An arginine stood out at this site, hydrogen-bonded both to a tyrosine of the starting binder and to the backbone of a binder loop. It belonged to the target, a hemerythrin-like domain-containing protein from Azospirillum, which this 93-residue minibinder approached mainly with its second and third helices. All structures and binding outcomes here came from computation, and none was measured.

Target sequence: MASVTVSTTLYRDHHASVGQLVDRIESQLAAPSVASDPASLIATVRELFGIFAVHLSLEDSALYPRLLAHRDTRLRSTAARFQAEMGDLRGRFDLYRTRWPGPVAVAKDPAAFVRETRDVVAALKHRIGREDRELYDLIDRAGLASVA

Starting binder: EEEEEEEEEELEEIIKKFEKKIRRELKKLREKMRKKNPSNPSDLLEVVLYKIATEIYNKNPDLSFEQLAKIVKILKKKIQEIFEEEEEEEEEQ

Structure prediction before any mutation:
Amino acid sequence: MASVTVSTTLYRDHHASVGQLVDRIESQLAAPSVASDPASLIATVRELFGIFAVHLSLEDSALYPRLLAHRDTRLRSTAARFQAEMGDLRGRFDLYRTRWPGPVAVAKDPAAFVRETRDVVAALKHRIGREDRELYDLIDRAGLASVA
Amino acid sequence: EEEEEEEEEELEEIIKKFEKKIRRELKKLREKMRKKNPSNPSDLLEVVLYKIATEIYNKNPDLSFEQLAKIVKILKKKIQEIFEEEEEEEEEQ
Repeated sequence: MASVTVSTTLYRDHHASVGQLVDRIESQLAAPSVASDPASLIATVRELFGIFAVHLSLEDSALYPRLLAHRDTRLRSTAARFQAEMGDLRGRFDLYRTRWPGPVAVAKDPAAFVRETRDVVAALKHRIGREDRELYDLIDRAGLASVA
Repeated sequence: EEEEEEEEEELEEIIKKFEKKIRRELKKLREKMRKKNPSNPSDLLEVVLYKIATEIYNKNPDLSFEQLAKIVKILKKKIQEIFEEEEEEEEEQ
């Protein structure tokens, strides 16, 4: 039976935590010395991908199954679209992690690390923004409609 | 097939190392629920799930996203089982 009530509070809290780390990374990337002294960026990126990986897994195992079984057709189709897009994003993040596992790899090409980090963080930020505006807002509106 | 069984055993061994912390966090959760009487207790279980899964990944950073997804599923079941077990014990008293 599909869940009639779905709360976005937990998932929006995850997005806020991710957003704080993204802001820190963006500040680190703006520093002129980031390529020559990347240690802080490496550490912050590791922290970001840890909490983001867990967030994605929670969405995949708990949130999306409830949405895909929901009575509201618009919510089902929106969730299906976001879930389909998640596969590509997850693969992109896994490739990034494989290329940049730690300081030794980064030291071999710091400029590429900085460029690829900027790109992958921008993709993550874009995805979170779309989830907030398009998916989570729709969930909240569906919940308000059912209460009324 | 034999490789999948070995992987699942390894993931369960990782989770087993966190069993004491899981029980500690659920104990805190139950105390909070008693005082506040929340309307959505399942949301609170997901808070514990998120916290524990994040710590597992931090201590096992080589885990792939696919392996972490399996850990989250196993961990979710374990958290629910422990929570229900403790709730039944309270009702019998």

Each mutant was built on the best design so far, called the parent sequence, and compared with it.

## Mutant 1: helix 2

The Tyr50Leu and Thr54Leu edits were predicted to compromise affinity. Binder Tyr50 had rested against target His14, Val54 and Leu58, and leucine no longer reached Val54. Binder Leu54 packed on target Ile51 and Val54, which threonine had only grazed, but binder Tyr57 lost its hydrogen bond to that arginine, target Arg97. Leucine may have covered less of this patch than a ring did.

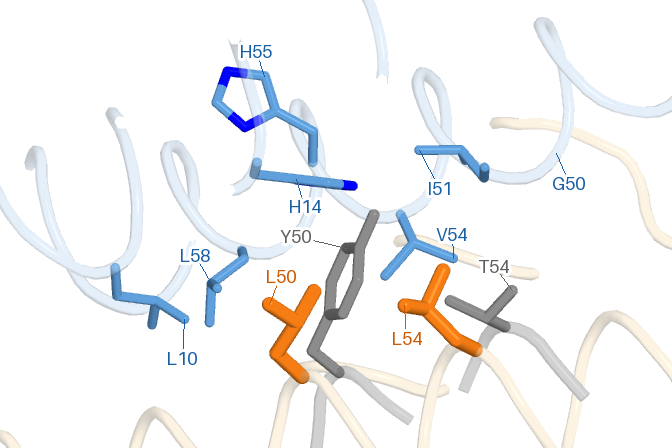
Tyr50Leu and Thr54Leu near target His14, Ile51, Val54 and Leu58, with old side chains gray, new ones orange and target residues blue. These views use one predicted model apiece and draw its polar contacts as dashes; a bond that most other predictions lack is treated as absent in the text.

## Mutant 2: a loop and helix 3

For Ser39Asn with Phe65Met, the prediction read: probably a neutral change. Binder position 39 had no lasting target contact either way. Binder Phe65 had nestled among target Ala53, Leu56, Arg90, Phe93, Asp94 and Arg97. Methionine gave up Phe93 and Arg97, but its flexible, nonpolar chain apparently filled the pocket adequately.

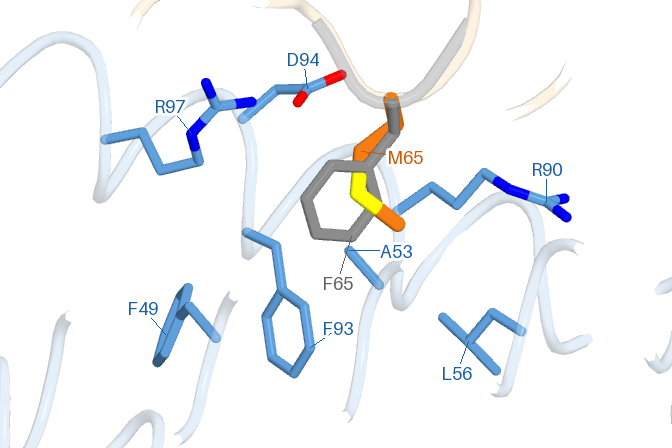
Phe65Met among target Ala53, Leu56, Arg90, Phe93, Asp94 and Arg97.

## Mutant 3: positions 47 and 65

With Val47Leu and Phe65Ile in place, the binder was expected to bind more loosely. Binder Leu47 packed on target Leu10, which valine had just brushed, but binder Ile65 lost target Leu56, Asp94 and Arg97. A short, branched side chain probably fitted this pocket less well than methionine.

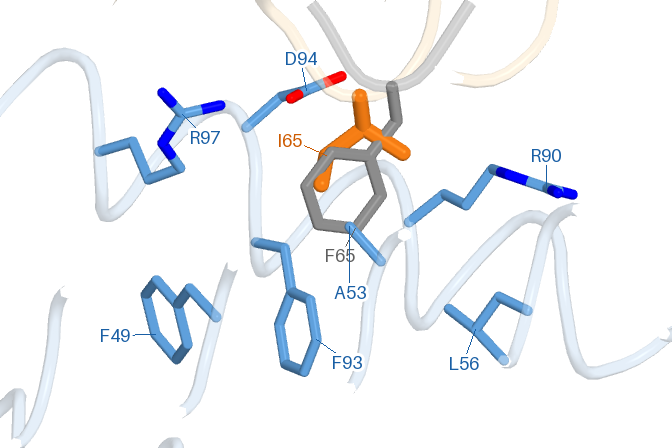
Phe65Ile beside target Ala53, Leu56, Arg90 and Phe93.

## Mutant 4: positions 47, 50 and 65

When Val47Lys, Tyr50Phe and Phe65Met were introduced, the modelled complex was about as tight as before. Binder Lys47 reached target Leu10, and binder Phe50 kept all the tyrosine's packing, suggesting the hydroxyl was dispensable. Binder Met65 lost only target Arg97 this time, and its backbone hydrogen-bonded to target Asp94.

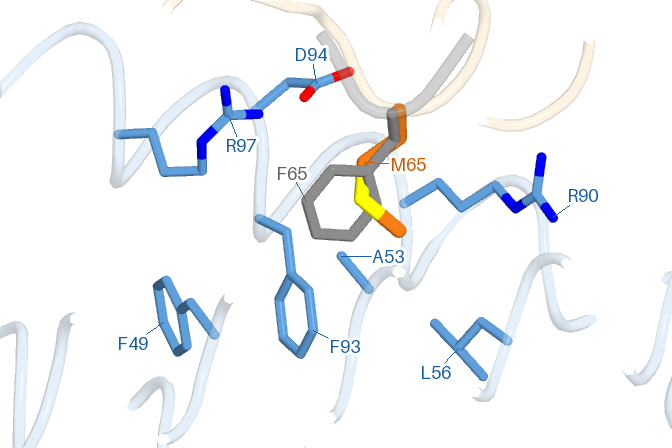
Phe65Met near target Leu56, Arg90, Phe93 and Asp94.

## Mutant 5: positions 47 and 50

The Val47Ser and Tyr50His edits lowered predicted affinity. Binder Ser47 skimmed target Leu10 as valine had, and binder His50 retained target His14, Val54 and Leu58, so the contacts did not explain the result. Histidine may have been too polar for this patch, or serine less favorable in a helix.

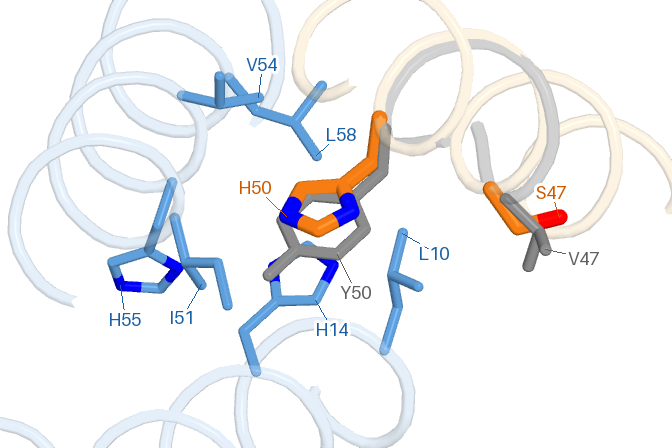
Tyr50His and Val47Ser near target Leu10, His14, Val54 and Leu58.

## Mutant 6: positions 43, 65 and 68

Asp43Asn, Phe65Gly and Leu68Phe together were modelled as probably a worse binder. Binder position 43 lost its faint touch on target Ser7 and Leu10, while binder Phe68 met target Ala53 and Val54 just as leucine had. Binder Gly65 offered only a backbone hydrogen bond to target Asp94, making the emptied pocket the likeliest cost.

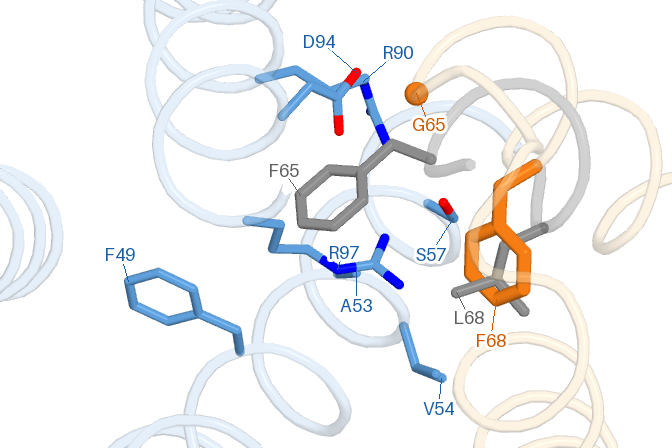
Phe65Gly and Leu68Phe near target Ala53, Val54, Arg90 and Asp94.

## Mutant 7: positions 46 and 69

Once Glu46Tyr and Ala69Leu were made, predicted binding was looser, and the binder could not be placed reliably. Binder Glu46 had packed on target Leu10, hydrogen-bonded to Tyr11 and formed a salt bridge with Arg66, which tyrosine had no charge to maintain. Binder Ala69 had sat lightly against target Ser57, so crowding by leucine was also possible.

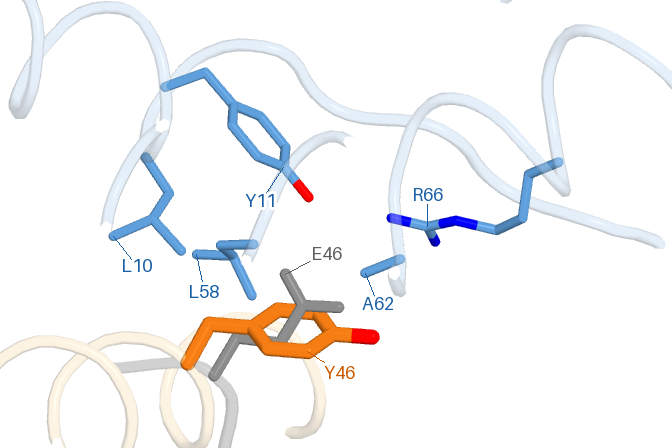
Glu46Tyr near target Leu10, Tyr11 and Arg66.

## Mutant 8: along helix 2

When Ser42Phe, Asp43Glu and Tyr50Phe were introduced, the computed complex was tighter. The longer binder Glu43 hydrogen-bonded to target Ser7, which aspartate had only grazed. Binder Phe50 preserved the tyrosine's packing, and position 42 still made no steady contact. Elsewhere, the binder's Phe65 backbone bonded to target Asp94, and its Lys76 to the backbone of target Ser61. No edit could be credited alone, and all three entered the parent sequence.

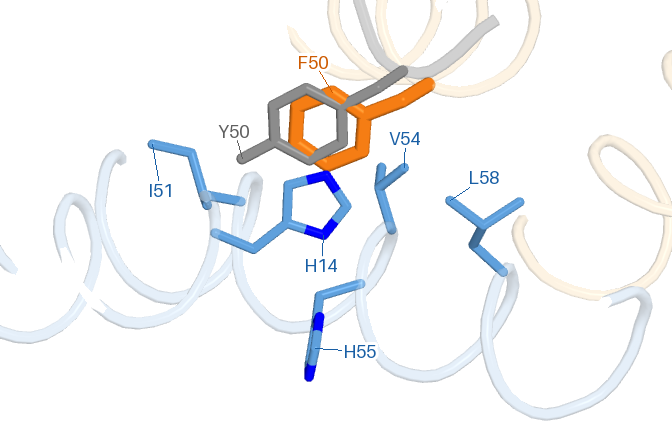
Tyr50Phe against target His14, Val54 and Leu58.

## Mutant 9: positions 53 and 57

The Ala53Gly and Tyr57Pro edits were expected to weaken affinity. Binder Gly53 lost most of alanine's contact with target Val54. Binder Pro57 kept target Gly50 but lost the tyrosine's packing and hydrogen bond with target Arg97, which also let go of the binder's Pro61 backbone. Glycine and proline both tend to destabilize helices, which may have added to the cost.

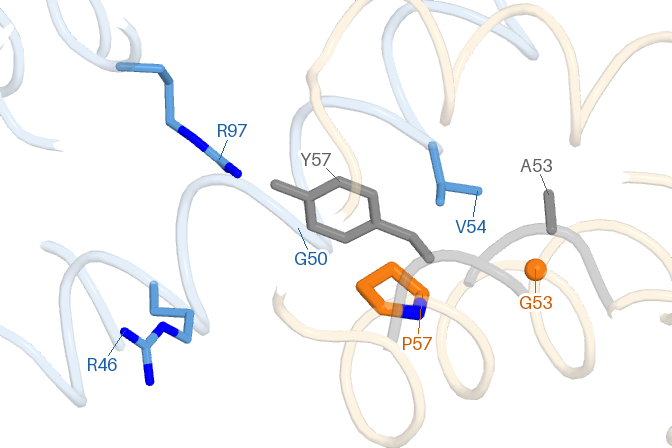
Tyr57Pro and Ala53Gly near target Gly50, Val54 and Arg97.

## Mutant 10: helix 3

For Glu66Gln with Ala69Lys, the computed verdict was probably a worse binder. Binder position 66 traded a glancing contact with target Asp94 for one with Arg90, and binder Lys69 packed on target Asp60 where alanine had brushed Ser57. The binder's Phe65 backbone lost its bond to target Asp94, perhaps because helix 3 shifted.

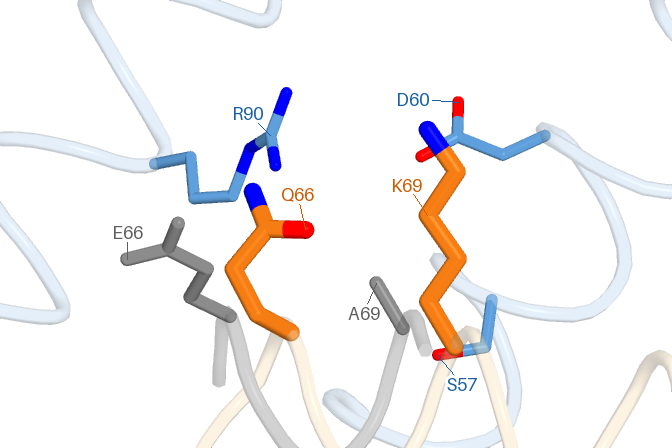
Ala69Lys and Glu66Gln near target Ser57, Asp60 and Arg90.

## Mutant 11: positions 46 and 65

With Glu46Ser and Phe65Lys installed, the binder was predicted to bind far more loosely, and its placement became uncertain. Serine could not reproduce binder Glu46's salt bridge to target Arg66. Lysine brought a positive charge to binder position 65, where the ring had lain against target Phe49 and Phe93, with Arg90 and Arg97 alongside. Either change could have been costly.

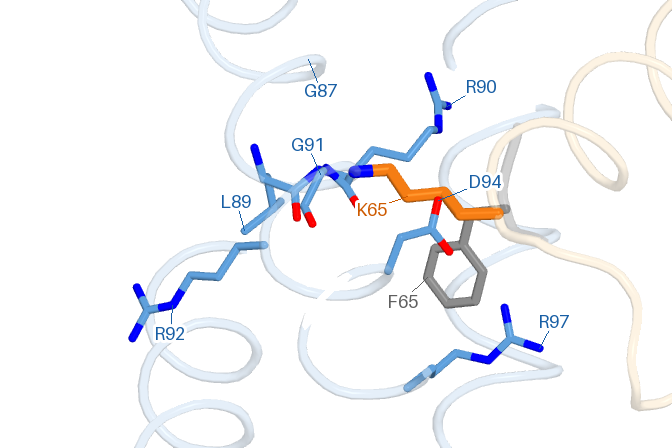
Phe65Lys, laid onto the parent sequence's pose, near target Arg90, Asp94 and Arg97.

## Mutant 12: positions 43, 63 and 68

When Glu43Gln, Leu63Phe and Leu68Lys were introduced, the predicted complex was much weaker, with no trustworthy arrangement. In the parent sequence, binder Glu43 had bonded to target Ser7, and binder Leu63 to target Arg97 through its backbone. Binder Leu68 had covered target Ala53 and Val54, so a charge on that nonpolar surface was a plausible, unproven cause.

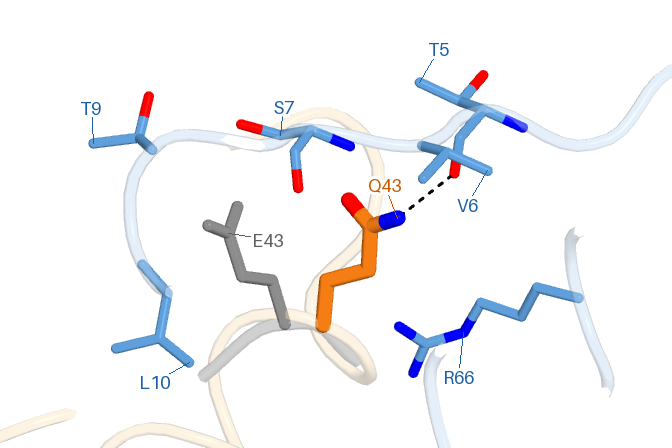
Glu43Gln near target Ser7, Leu10 and Arg66.

## Mutant 13: positions 46 and 63

The Glu46Lys and Leu63Met edits compromised modelled affinity. Binder Met63 kept the backbone bond to target Arg97. Binder Lys46 packed on target Leu10 but lost the Tyr11 hydrogen bond, the Arg66 salt bridge and the packing on Leu58 and Ala62. Reversing the charge beside an arginine was the more likely cause.

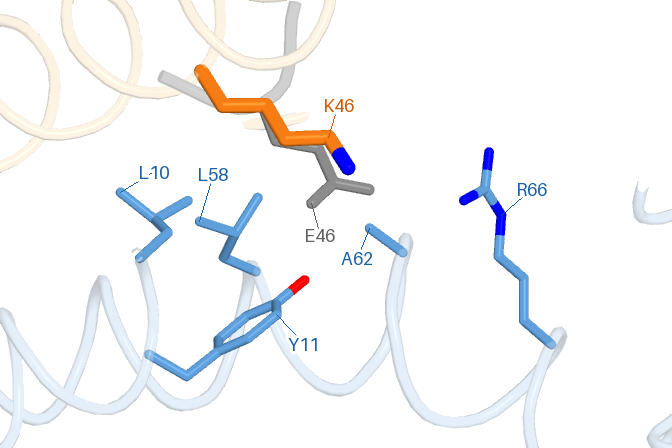
Glu46Lys near target Leu10, Tyr11 and Arg66.

## Mutant 14: positions 43, 65 and 76

Glu43Ile, Phe65Trp and Lys76Thr were predicted to make a far worse binder. Binder Ile43 packed on target Thr5 and Ser7 in place of the hydrogen bond, and binder Thr76 lost the bond to target Ser61. Binder Trp65 gained target Leu56 but lost Phe49 and Asp94. Tryptophan may have been too bulky, though the lost polar contacts could have mattered as much.

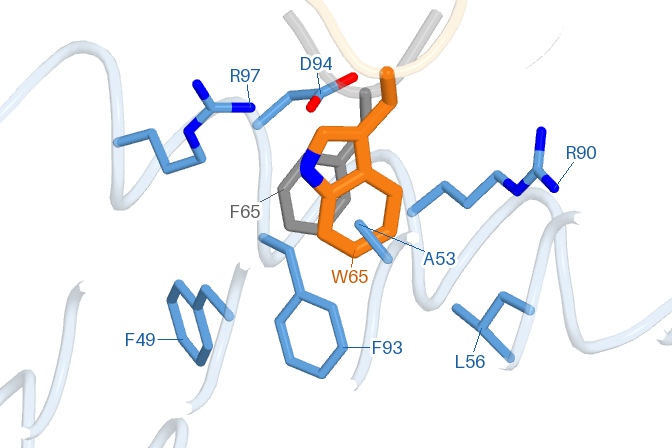
Phe65Trp among target Phe49, Leu56, Arg90, Phe93 and Asp94.

## Mutant 15: positions 46 and 47

Once Glu46Asp and Val47Lys were made, the binder was expected to bind more tightly. Binder Asp46 shed glutamate's packing on target Leu58 and Ala62 but kept its bonds to Tyr11 and Arg66, suggesting the carboxylate mattered more than length. Binder Lys47 packed on target Leu10, which valine had hardly reached. Elsewhere, binder Phe42 settled against target Arg66, binder Phe65 regained target Leu56, and the binder's Ala69 backbone bonded to target Ser57. Both edits joined the parent sequence.

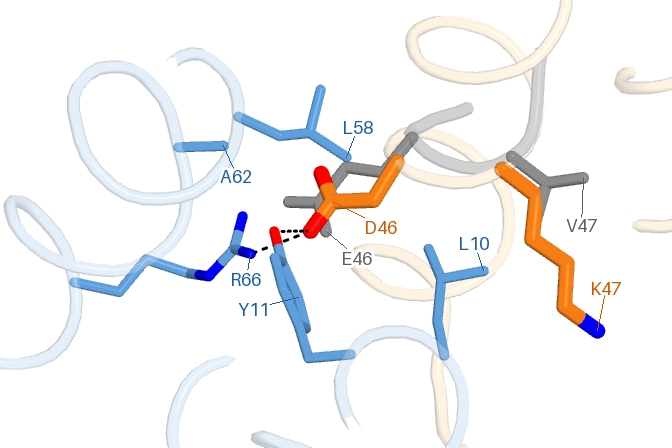
Glu46Asp and Val47Lys near target Leu10, Tyr11 and Arg66.

## Mutant 16: positions 64 and 76

When Ser64Thr and Lys76His were introduced, the modelled complex was tighter. Binder Thr64, in the loop, packed on target Asp94, which serine had only skimmed. Binder His76 kept lysine's hydrogen bond to the backbone of target Ser61, bonded further to that serine and packed on target Ala62. The threonine methyl and histidine ring plausibly added close contact while preserving polarity, and both were kept.

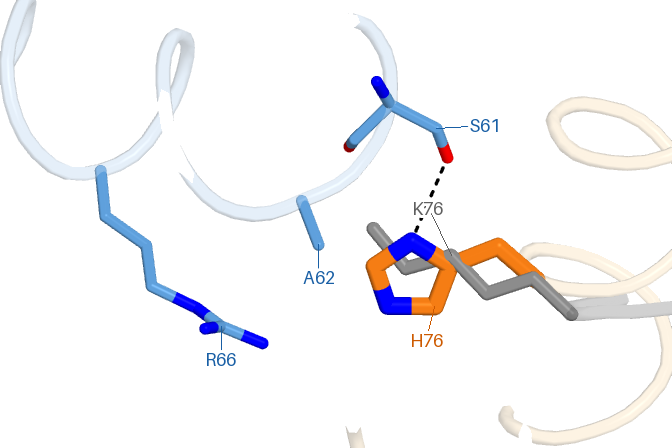
Lys76His beside target Ser61, Ala62 and Arg66.

## What the target wanted

Mutant 16 was the overall best, with a confidently modelled interface and far better predicted binding than the start. It carried Ser42Phe, Asp43Glu, Glu46Asp, Val47Lys, Tyr50Phe, Ser64Thr and Lys76His.

Final binder: EEEEEEEEEELEEIIKKFEKKIRRELKKLREKMRKKNPSNPFELLDKVLFKIATEIYNKNPDLTFEQLAKIVKILHKKIQEIFEEEEEEEEEQ

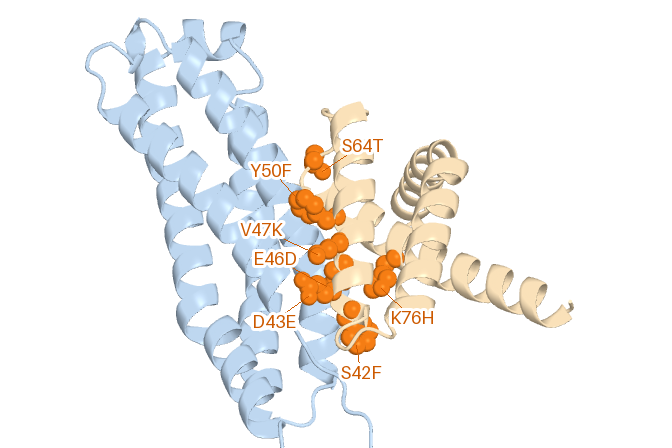
The final complex, with the target pale blue, the binder pale orange and side chains that differ from the start as orange spheres.

Since edits always came in groups, each position's preference remained an inference. The predictions favored an acid at binder position 46, facing target Tyr11 and Arg66, and a ring such as phenylalanine at binder position 50, over target His14, Val54 and Leu58. At binder position 65 they favored phenylalanine, with methionine tolerated, in the pocket by target Phe93. Around these, they favored binder Tyr57 and the loop backbone holding target Arg97, nonpolar binder Leu68 on target Ala53 and Val54, and a hydrogen-bonding histidine at binder position 76 beside target Ser61.

The predictions argued against removing the acid at binder position 46, using leucine or histidine at 50, or putting glycine, isoleucine, lysine or tryptophan at 65. They also disfavored mutants with helix breakers at binder positions 53 and 57, a charge at 68, or long side chains at 69.